# Minibinder variants against a bacterial DUF3052 domain-containing protein

Target sequence: MDPLIKKLNYKEQKLVAILGAPESFDPVVTTWRELADVDTHLKEDTRYDFLIAFARTAADIKQYASQLEGRLAEDAVFWIAYPKKSSKKYDSDISRDTGWQPIGELGMEGVRQVAIDEDWSALRFRSAKHIKSMKRDSRMALSKEGRKRTEKK

Starting binder: GDEAIDYLVSLLKEDEDAQLYVFRTVDKIMKKLSKKEALEYLKRFIENAAKRYGPGSFEVDYAFDMLLFFFEEEGMDKQVEIIKRKQEIYRSLN

Predicted starting complex, target first:
């Protein structure tokens, strides 16, 4: 299995959504199509077990959060890729602490970060309900449930 | 101390949902250190992970990725190249 696809926690999902990917990601998409069906746009009445969305701005994250309501399967593997601060190609208003509130409104928390390449980083999100041990300080928590579970007593 | 590193390293595999917490904690620690001290902390973190999981393990390679992200964001290009070379060496070990 391609090392990047494995690093993104892909296993045996039959259908993958890859939204807004840059041309630099095309070789990875081609490889992924050998493993699964790939949608590059959201299909009607479809829930995805694996989804990665490429956001260039905080507004993109807000738009994805709106589009993804009801579109993720239970405990789907969900990533948002965003430009690294070090990128020479992309200038973005997304940071580690900025732009993620719409994802928190879906009841989700960040669980893993990986580098895709020199320009793109990705954060994996999981529903707070599926996270057994909530290890984060309250400022890191995005969701109402995450904040409640990490409040200092 | 080494006990704090041991705990954070253990979470890389034993609690995969805490991997972002580990990264953000390491980042917070390293930002309080000088560049030389941050490299020494990186060495200790990687050596601990390699002892626990093996030098060619996923956990060690992920630890390198997290630490590279820190140095990249701080604009430490020379250190990034050194760390990438070390990561390649560790990838060849098993």
């Amino acid at each position: 299995m391609d090392p990047l696809i494995k690093k993104l926690n892909y296993k045996e999902q039959k259908l993958v959504a890859i939204l807004g990917a840059p041309e630099s990601f095309d070789p990875v998409v081609t490889t992924w199509r050998e493993l699964a069906d790939v949608d590059t746009h959201l299909k009607e009445d479809t829930r995805y077990d694996f989804l990665i969305a490429f956001a260039r701005t905080a507004a993109d994250i807000k738009q994805y959060a709106s589009q993804l309501e009801g579109r993720l399967a239970e405990d789907a593997v969900f990533w948002i890729a965003y430009p690294k601060k070090s990128s020479k190609k992309y200038d973005s208003d997304i940071s580690r602490d900025t732009g993620w509130q719409p994802i928190g409104e879906l009841g989700m928390e960040g669980v893993r970060q990986v580098a895709i390449d020199e320009d793109w980083s990705a954060l994996r999100f999981r529903s707070a309900k599926h996270i057994k041990s909530m290890k984060r300080d309250s400022r890191m928590a995005l969701s109402k449930e995450g904040r409640k579970r990490t409040e200092k007593k | 101390g080494d006990e704090a590193i041991d705990y954070l390293v253990s979470l890389l595999k034993e609690d995969e949902d805490a991997q972002l917490y580990v990264f953000r904690t390491v980042d917070k620690i390293m930002k309080k250190l000088s560049k030389k001290e941050a490299l020494e902390y990186l060495k200790r973190f990687i050596e601990n992970a390699a002892k626990r999981y093996g030098p060619g393990s996923f956990e060690v390679d992920y630890a390198f990725d997290m630490l590279l992200f820190f140095f990249e964001e701080e604009g430490m290009d020379k250190q990034v190249e050194i760390i990438k070379r070390k990561q390649e060496i560790y990838r060849s070990l098993n």

All structures and binding effects described here were computed, and none were measured.

## D17E/K28W

The binder's loop residue D17 lay against target V111 and I131 and formed a salt bridge with R126, while binder K28, in helix 2, paired with target D137 near R139. The predicted effect of D17E/K28W on binding was strongly negative. No reliable pose emerged, leaving it unclear whether the longer acid or the bulky, uncharged tryptophan was responsible. The starting design remained the baseline.

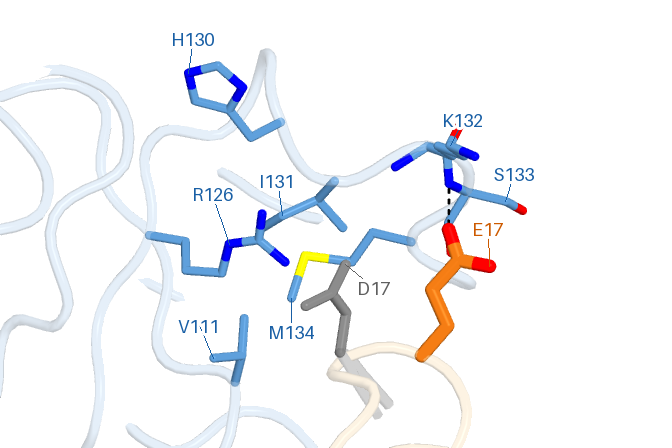
D17E near target V111, R126 and I131, with the old side chain gray, the new one orange and target residues blue. Only one of the repeated predictions is pictured each time, with dashes for its possible hydrogen bonds; the text follows the consensus of the predictions, so the two can differ.

## L20R/D27F

In binder helix 2, L20 rested on target G110, V111, L123 and M140, and D27 paired with target R96. With L20R/D27F, predicted affinity worsened sharply, and the variant was dropped. The binder could not be placed with confidence. Putting a charge on a nonpolar patch and removing a salt bridge were both plausible causes.

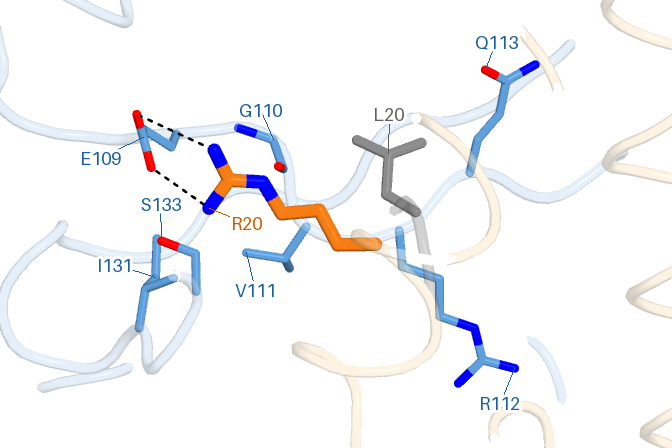
L20R near target G110, V111 and R112.

## F23Q/F69D

Binder F23, in helix 2, touched target Q113, and F69, in helix 4, covered target K84, Q113 and S121. The F23Q/F69D variant gained predicted affinity and became the baseline. Q23 reached both R96 and Q113, while D69 formed a salt bridge with R96 and a hydrogen bond to Q113. Polar side chains may have suited this polar patch, though neither swap was tried alone.

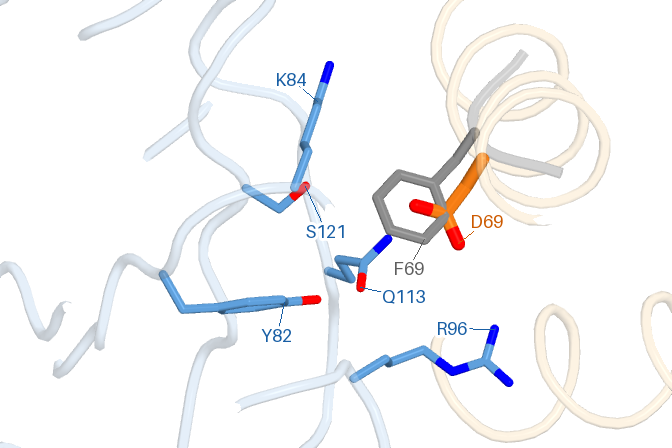
F69D near target K84, R96, Q113 and S121.

## D17F/Q23H

Binder D17 still paired with target R126, and Q23 lay against target R96 and Q113. With D17F/Q23H, modelled engagement was severely impaired, so the baseline stood. F17 moved to target E109 and M134, H23 kept only Q113, and binder Q19 lost its backbone hydrogen bond to target V111. Giving up the aspartate's site may have unsettled the neighboring loop and helix.

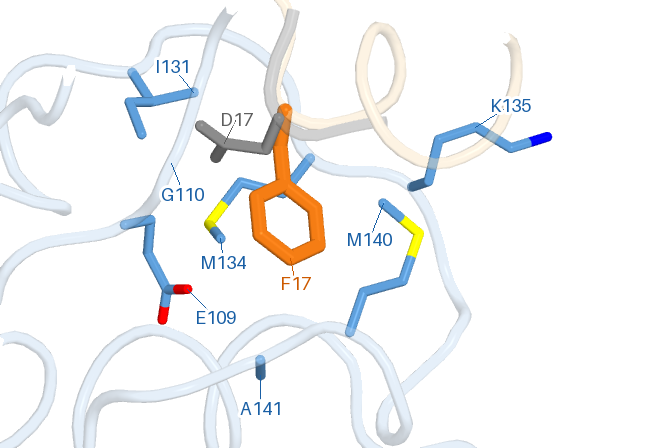
D17F near target E109, I131 and M134, with the old binder laid onto the new pose.

## F58L/D69F

In binder helix 4, F58 touched target K6, and D69 engaged target R96 and Q113. With F58L/D69F, the binder was predicted to bind more tightly, and both swaps were kept. L58 reached K6 and K7, and the restored F69 spread over Q113, V114, A115 and S121. Binder Y62 gained a hydrogen bond to the target's K7 backbone, and Q23 gained one to Q113. Better seating of helix 4 probably outweighed the lost salt bridge.

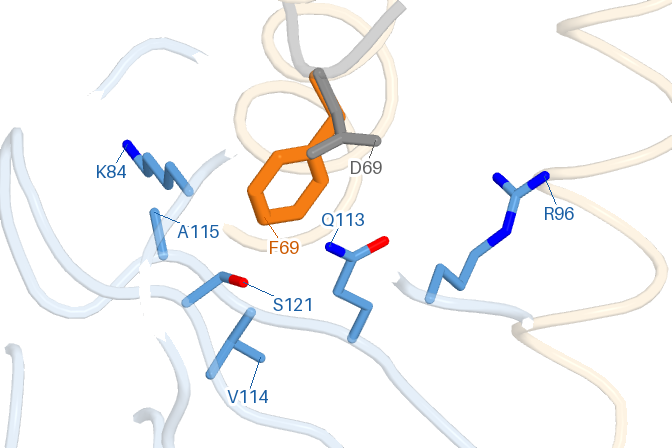
D69F near target Q113, V114, A115 and S121.

## Q19H/A50G/D61E

Binder Q19, in helix 2, leaned on target R112 and bonded backbone to backbone with V111. Binder A50, in helix 3, had no lasting target contact, and D61, in helix 4, grazed target K7. The Q19H/A50G/D61E mutant looked like an improvement in the predictions and became the baseline. H19 added a hydrogen bond to R112, while contacts at 50 and 61 were unchanged. Binder K84 and R91 also moved away from target K84 and K7, respectively. The added bond and reduced repulsion may both have helped.

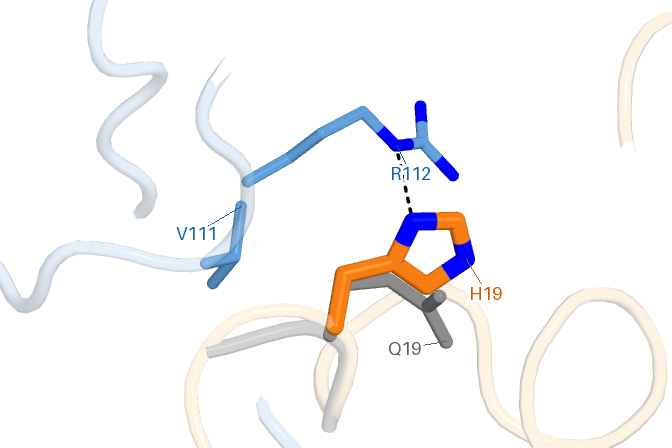
Q19H beside target V111 and R112.

## Q23F/G50A/L58F

These swaps restored starting residues where binder Q23 hydrogen-bonded to target Q113, G50 made no steady contact and L58 touched target K6. Their computed effect on binding was strongly negative, and they were discarded. F23 touched Q113 without bonding, F58 shifted to target K7 and R112, and binder Y62 lost its hold on K7. The larger rings may have disturbed how the helices sat.

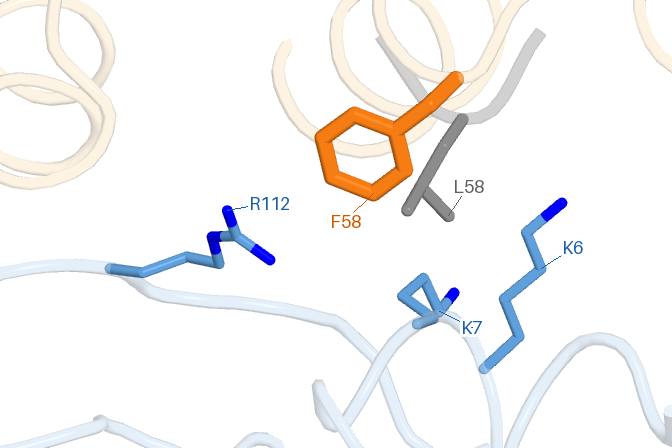
L58F near target K6, K7 and R112.

## L20M/Q23S

Binder L20 contacted target R96, G110, V111, R112 and L123, and Q23 bonded to target Q113. Predicted affinity worsened with L20M/Q23S, leaving the baseline unchanged. M20 kept those neighbors but lost the backbone hydrogen bond to V111, and S23 bonded to R96 instead of Q113. Binder D15 also lost its salt bridge to target K135. The missing polar links probably contributed.

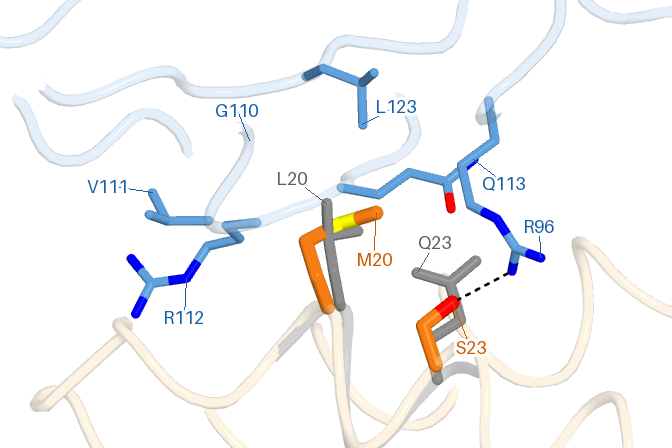
L20M/Q23S near target R96, V111, Q113 and L123.

## D17V/F69S

Binder D17 paired with target R126, and F69 covered target K84, Q113 to A115, and S121. The D17V/F69S variant lost predicted affinity and was set aside. V17 still touched V111 and I131 but could not form the salt bridge, and S69 made only a hydrogen bond to Q113. Lost charge pairing and reduced packing could each explain the decline.

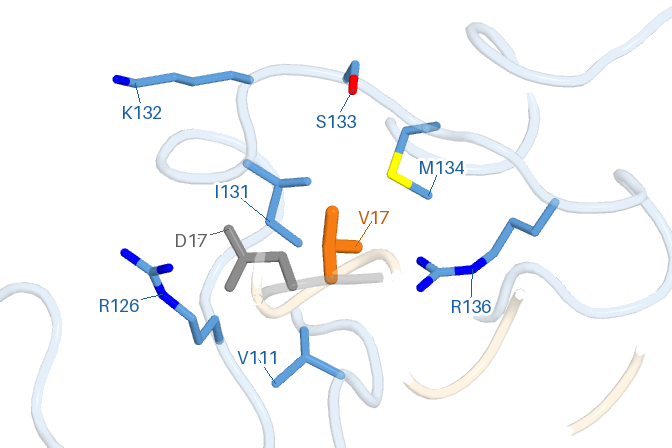
D17V near target V111, R126 and I131.

## L11I/L20V/D65N

Binder L11, in helix 1, touched target K135, and L20 sat on the patch around target V111. Binder D65, in helix 4, paired with target K7, touched V114 and bonded to the A115 backbone. With L11I/L20V/D65N, modelled engagement was roughly preserved, and the baseline was retained. I11 lost its contact, but V20 kept the V111 backbone bond, and N65 hydrogen-bonded to both K7 and A115. These conservative swaps apparently left the main attachments intact.

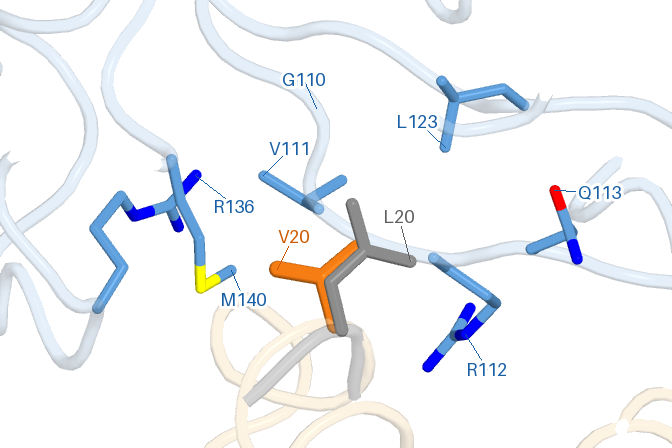
L20V near target G110, V111, R112 and M140.

## R24K/Y62H/F69L

Binder R24, in helix 2, paired with target D97 and touched M140. Binder Y62 lay against target K7, R112 and V114 and bonded to N9 and the K7 backbone, while F69 covered the surface around target V114. With R24K/Y62H/F69L, the binder was predicted to bind far less tightly, and the swaps were dropped. K24 kept its salt bridge, but H62 only brushed K7 and R112, and L69 lost A115 and S121. Shrinking both aromatics probably loosened helix 4.

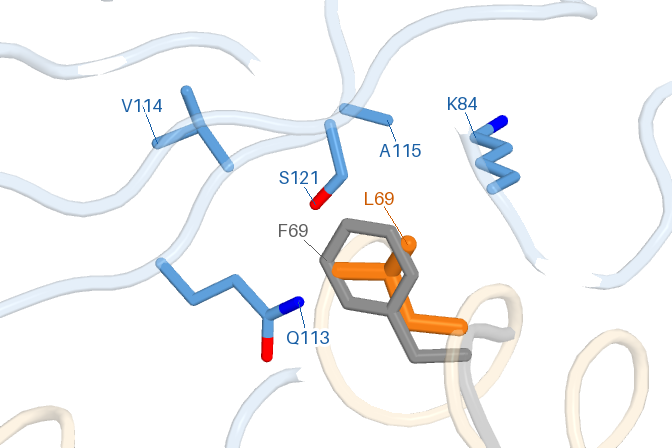
F69L near target K84, Q113, V114, A115 and S121.

## D65N/F69M

Binder D65 paired with target K7, and F69 spanned target K84, Q113 to A115, and S121. The D65N/F69M mutant looked like a large step backward in the predictions and was not kept. N65 still hydrogen-bonded to K7, while M69 lost K84 and S121. Since D65N had been tolerated alongside other swaps, losing the ring was the likelier cause, though this was not isolated.

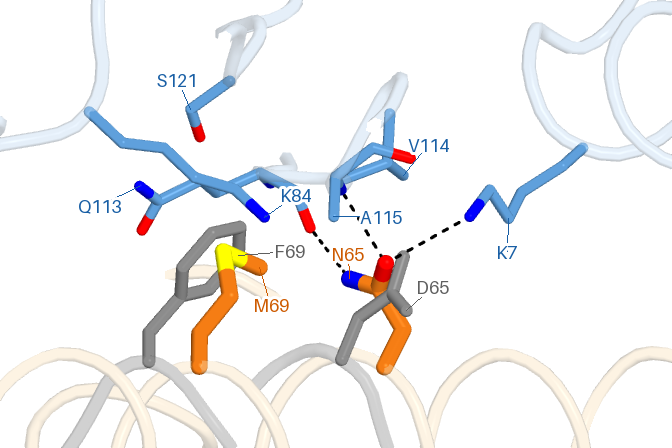
D65N/F69M near target K7, K84, Q113, V114 and A115.

## Y21R/Q23V/E72S

Binder Y21, in helix 2, rested on target K135, Q23 bonded to target Q113, and E72, in helix 4, paired with target K84. The predicted effect of Y21R/Q23V/E72S was negative, so the baseline held. The pose shifted, with R21 and S72 only grazing target S133 and S86, and V23 touching R96. Binder L11 and D15 also left K135. Adding a positive charge near that lysine while removing an acid elsewhere probably suited this basic surface poorly.

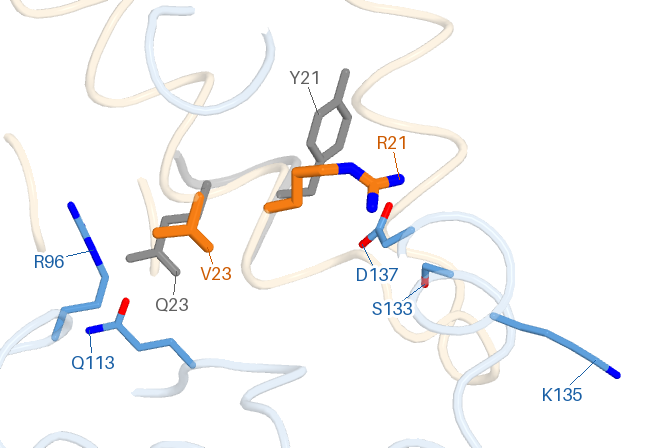
Y21R/Q23V near target R96, Q113, S133 and K135.

## E16Q/L20F

The binder's loop residue E16 formed a salt bridge with target R112, and L20 sat against target V111 and L123. Computed affinity worsened with E16Q/L20F, and neither swap was carried forward. Q16 reached R112 only through a backbone hydrogen bond, and binder H19 and F20 both lacked their backbone bonds to V111. The ring may have been too bulky, although the lost charge could also have mattered.

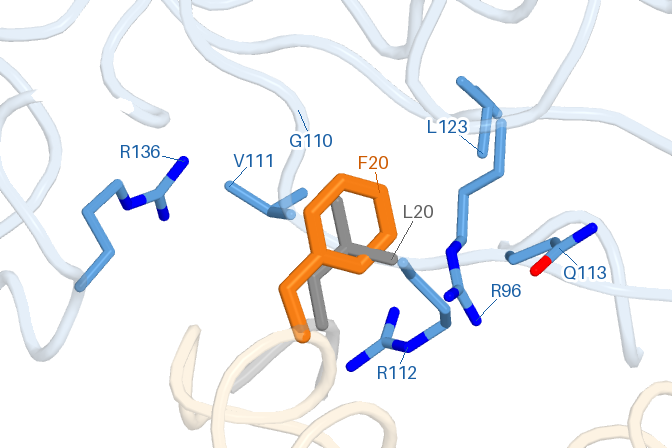
L20F near target G110, V111, R112 and L123.

## D15S/H19Y/F69L

The binder's loop residue D15 paired with target K135, H19 bonded to target V111 and R112, and F69 covered the surface around target V114. The D15S/H19Y/F69L variant lost predicted affinity and was discarded. S15 had no steady contact, Y19 bonded to the Q113 backbone instead, and L69 touched only Q113. Binder L20 also lost its V111 backbone bond. Each swap gave up contacts, so all may have contributed.

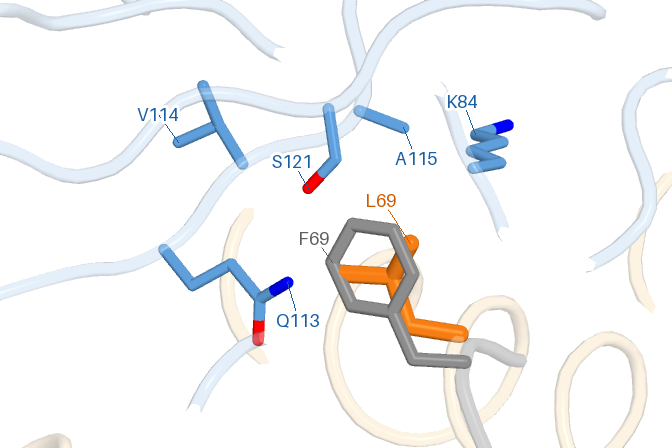
F69L near target K84, Q113, V114 and S121.

## The final design

The best design overall carried Q19H/F23Q/A50G/F58L/D61E, with F69 restored. It was predicted to bind far better than the starting binder, with a confidently modelled interface.

Final binder: GDEAIDYLVSLLKEDEDAHLYVQRTVDKIMKKLSKKEALEYLKRFIENAGKRYGPGSLEVEYAFDMLLFFFEEEGMDKQVEIIKRKQEIYRSLN

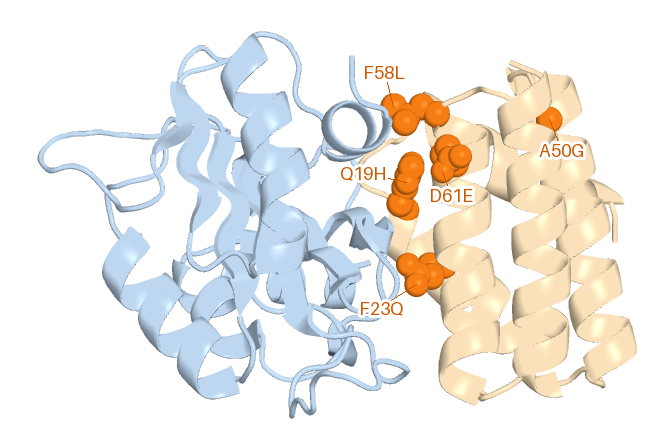
The whole final complex, with the target pale blue, the binder pale orange and side chains that differ from the start as orange spheres.

## What the target wants

The predictions favored a binder that lay along the target strand from G110 to A115, with binder positions 19 and 20 hydrogen-bonded to the V111 backbone. Histidine suited 19, and glutamine at 23 reached target Q113. Position 20 favored leucine and tolerated valine, whereas variants with arginine, methionine or phenylalanine there fared worse.

In binder helix 4, the predictions favored leucine at 58, tyrosine at 62, a hydrogen-bonding side chain at 65 and phenylalanine at 69. Aspartate at 69 appeared in one improved variant, but every variant with serine, leucine or methionine there declined.

Around this core, the favored design set acids against the target's basic residues: binder D15 with K135, E16 with R112, D17 with R126, D27 with R96 and E72 with K84. Binder R24 supplied the opposite pairing, with target D97. Every variant replacing D17 fared worse, even with glutamate. Because swaps always came in groups, these preferences remain inferences, but the predictions argued against removing those acids, crowding position 20 or shrinking the aromatics at 62 and 69.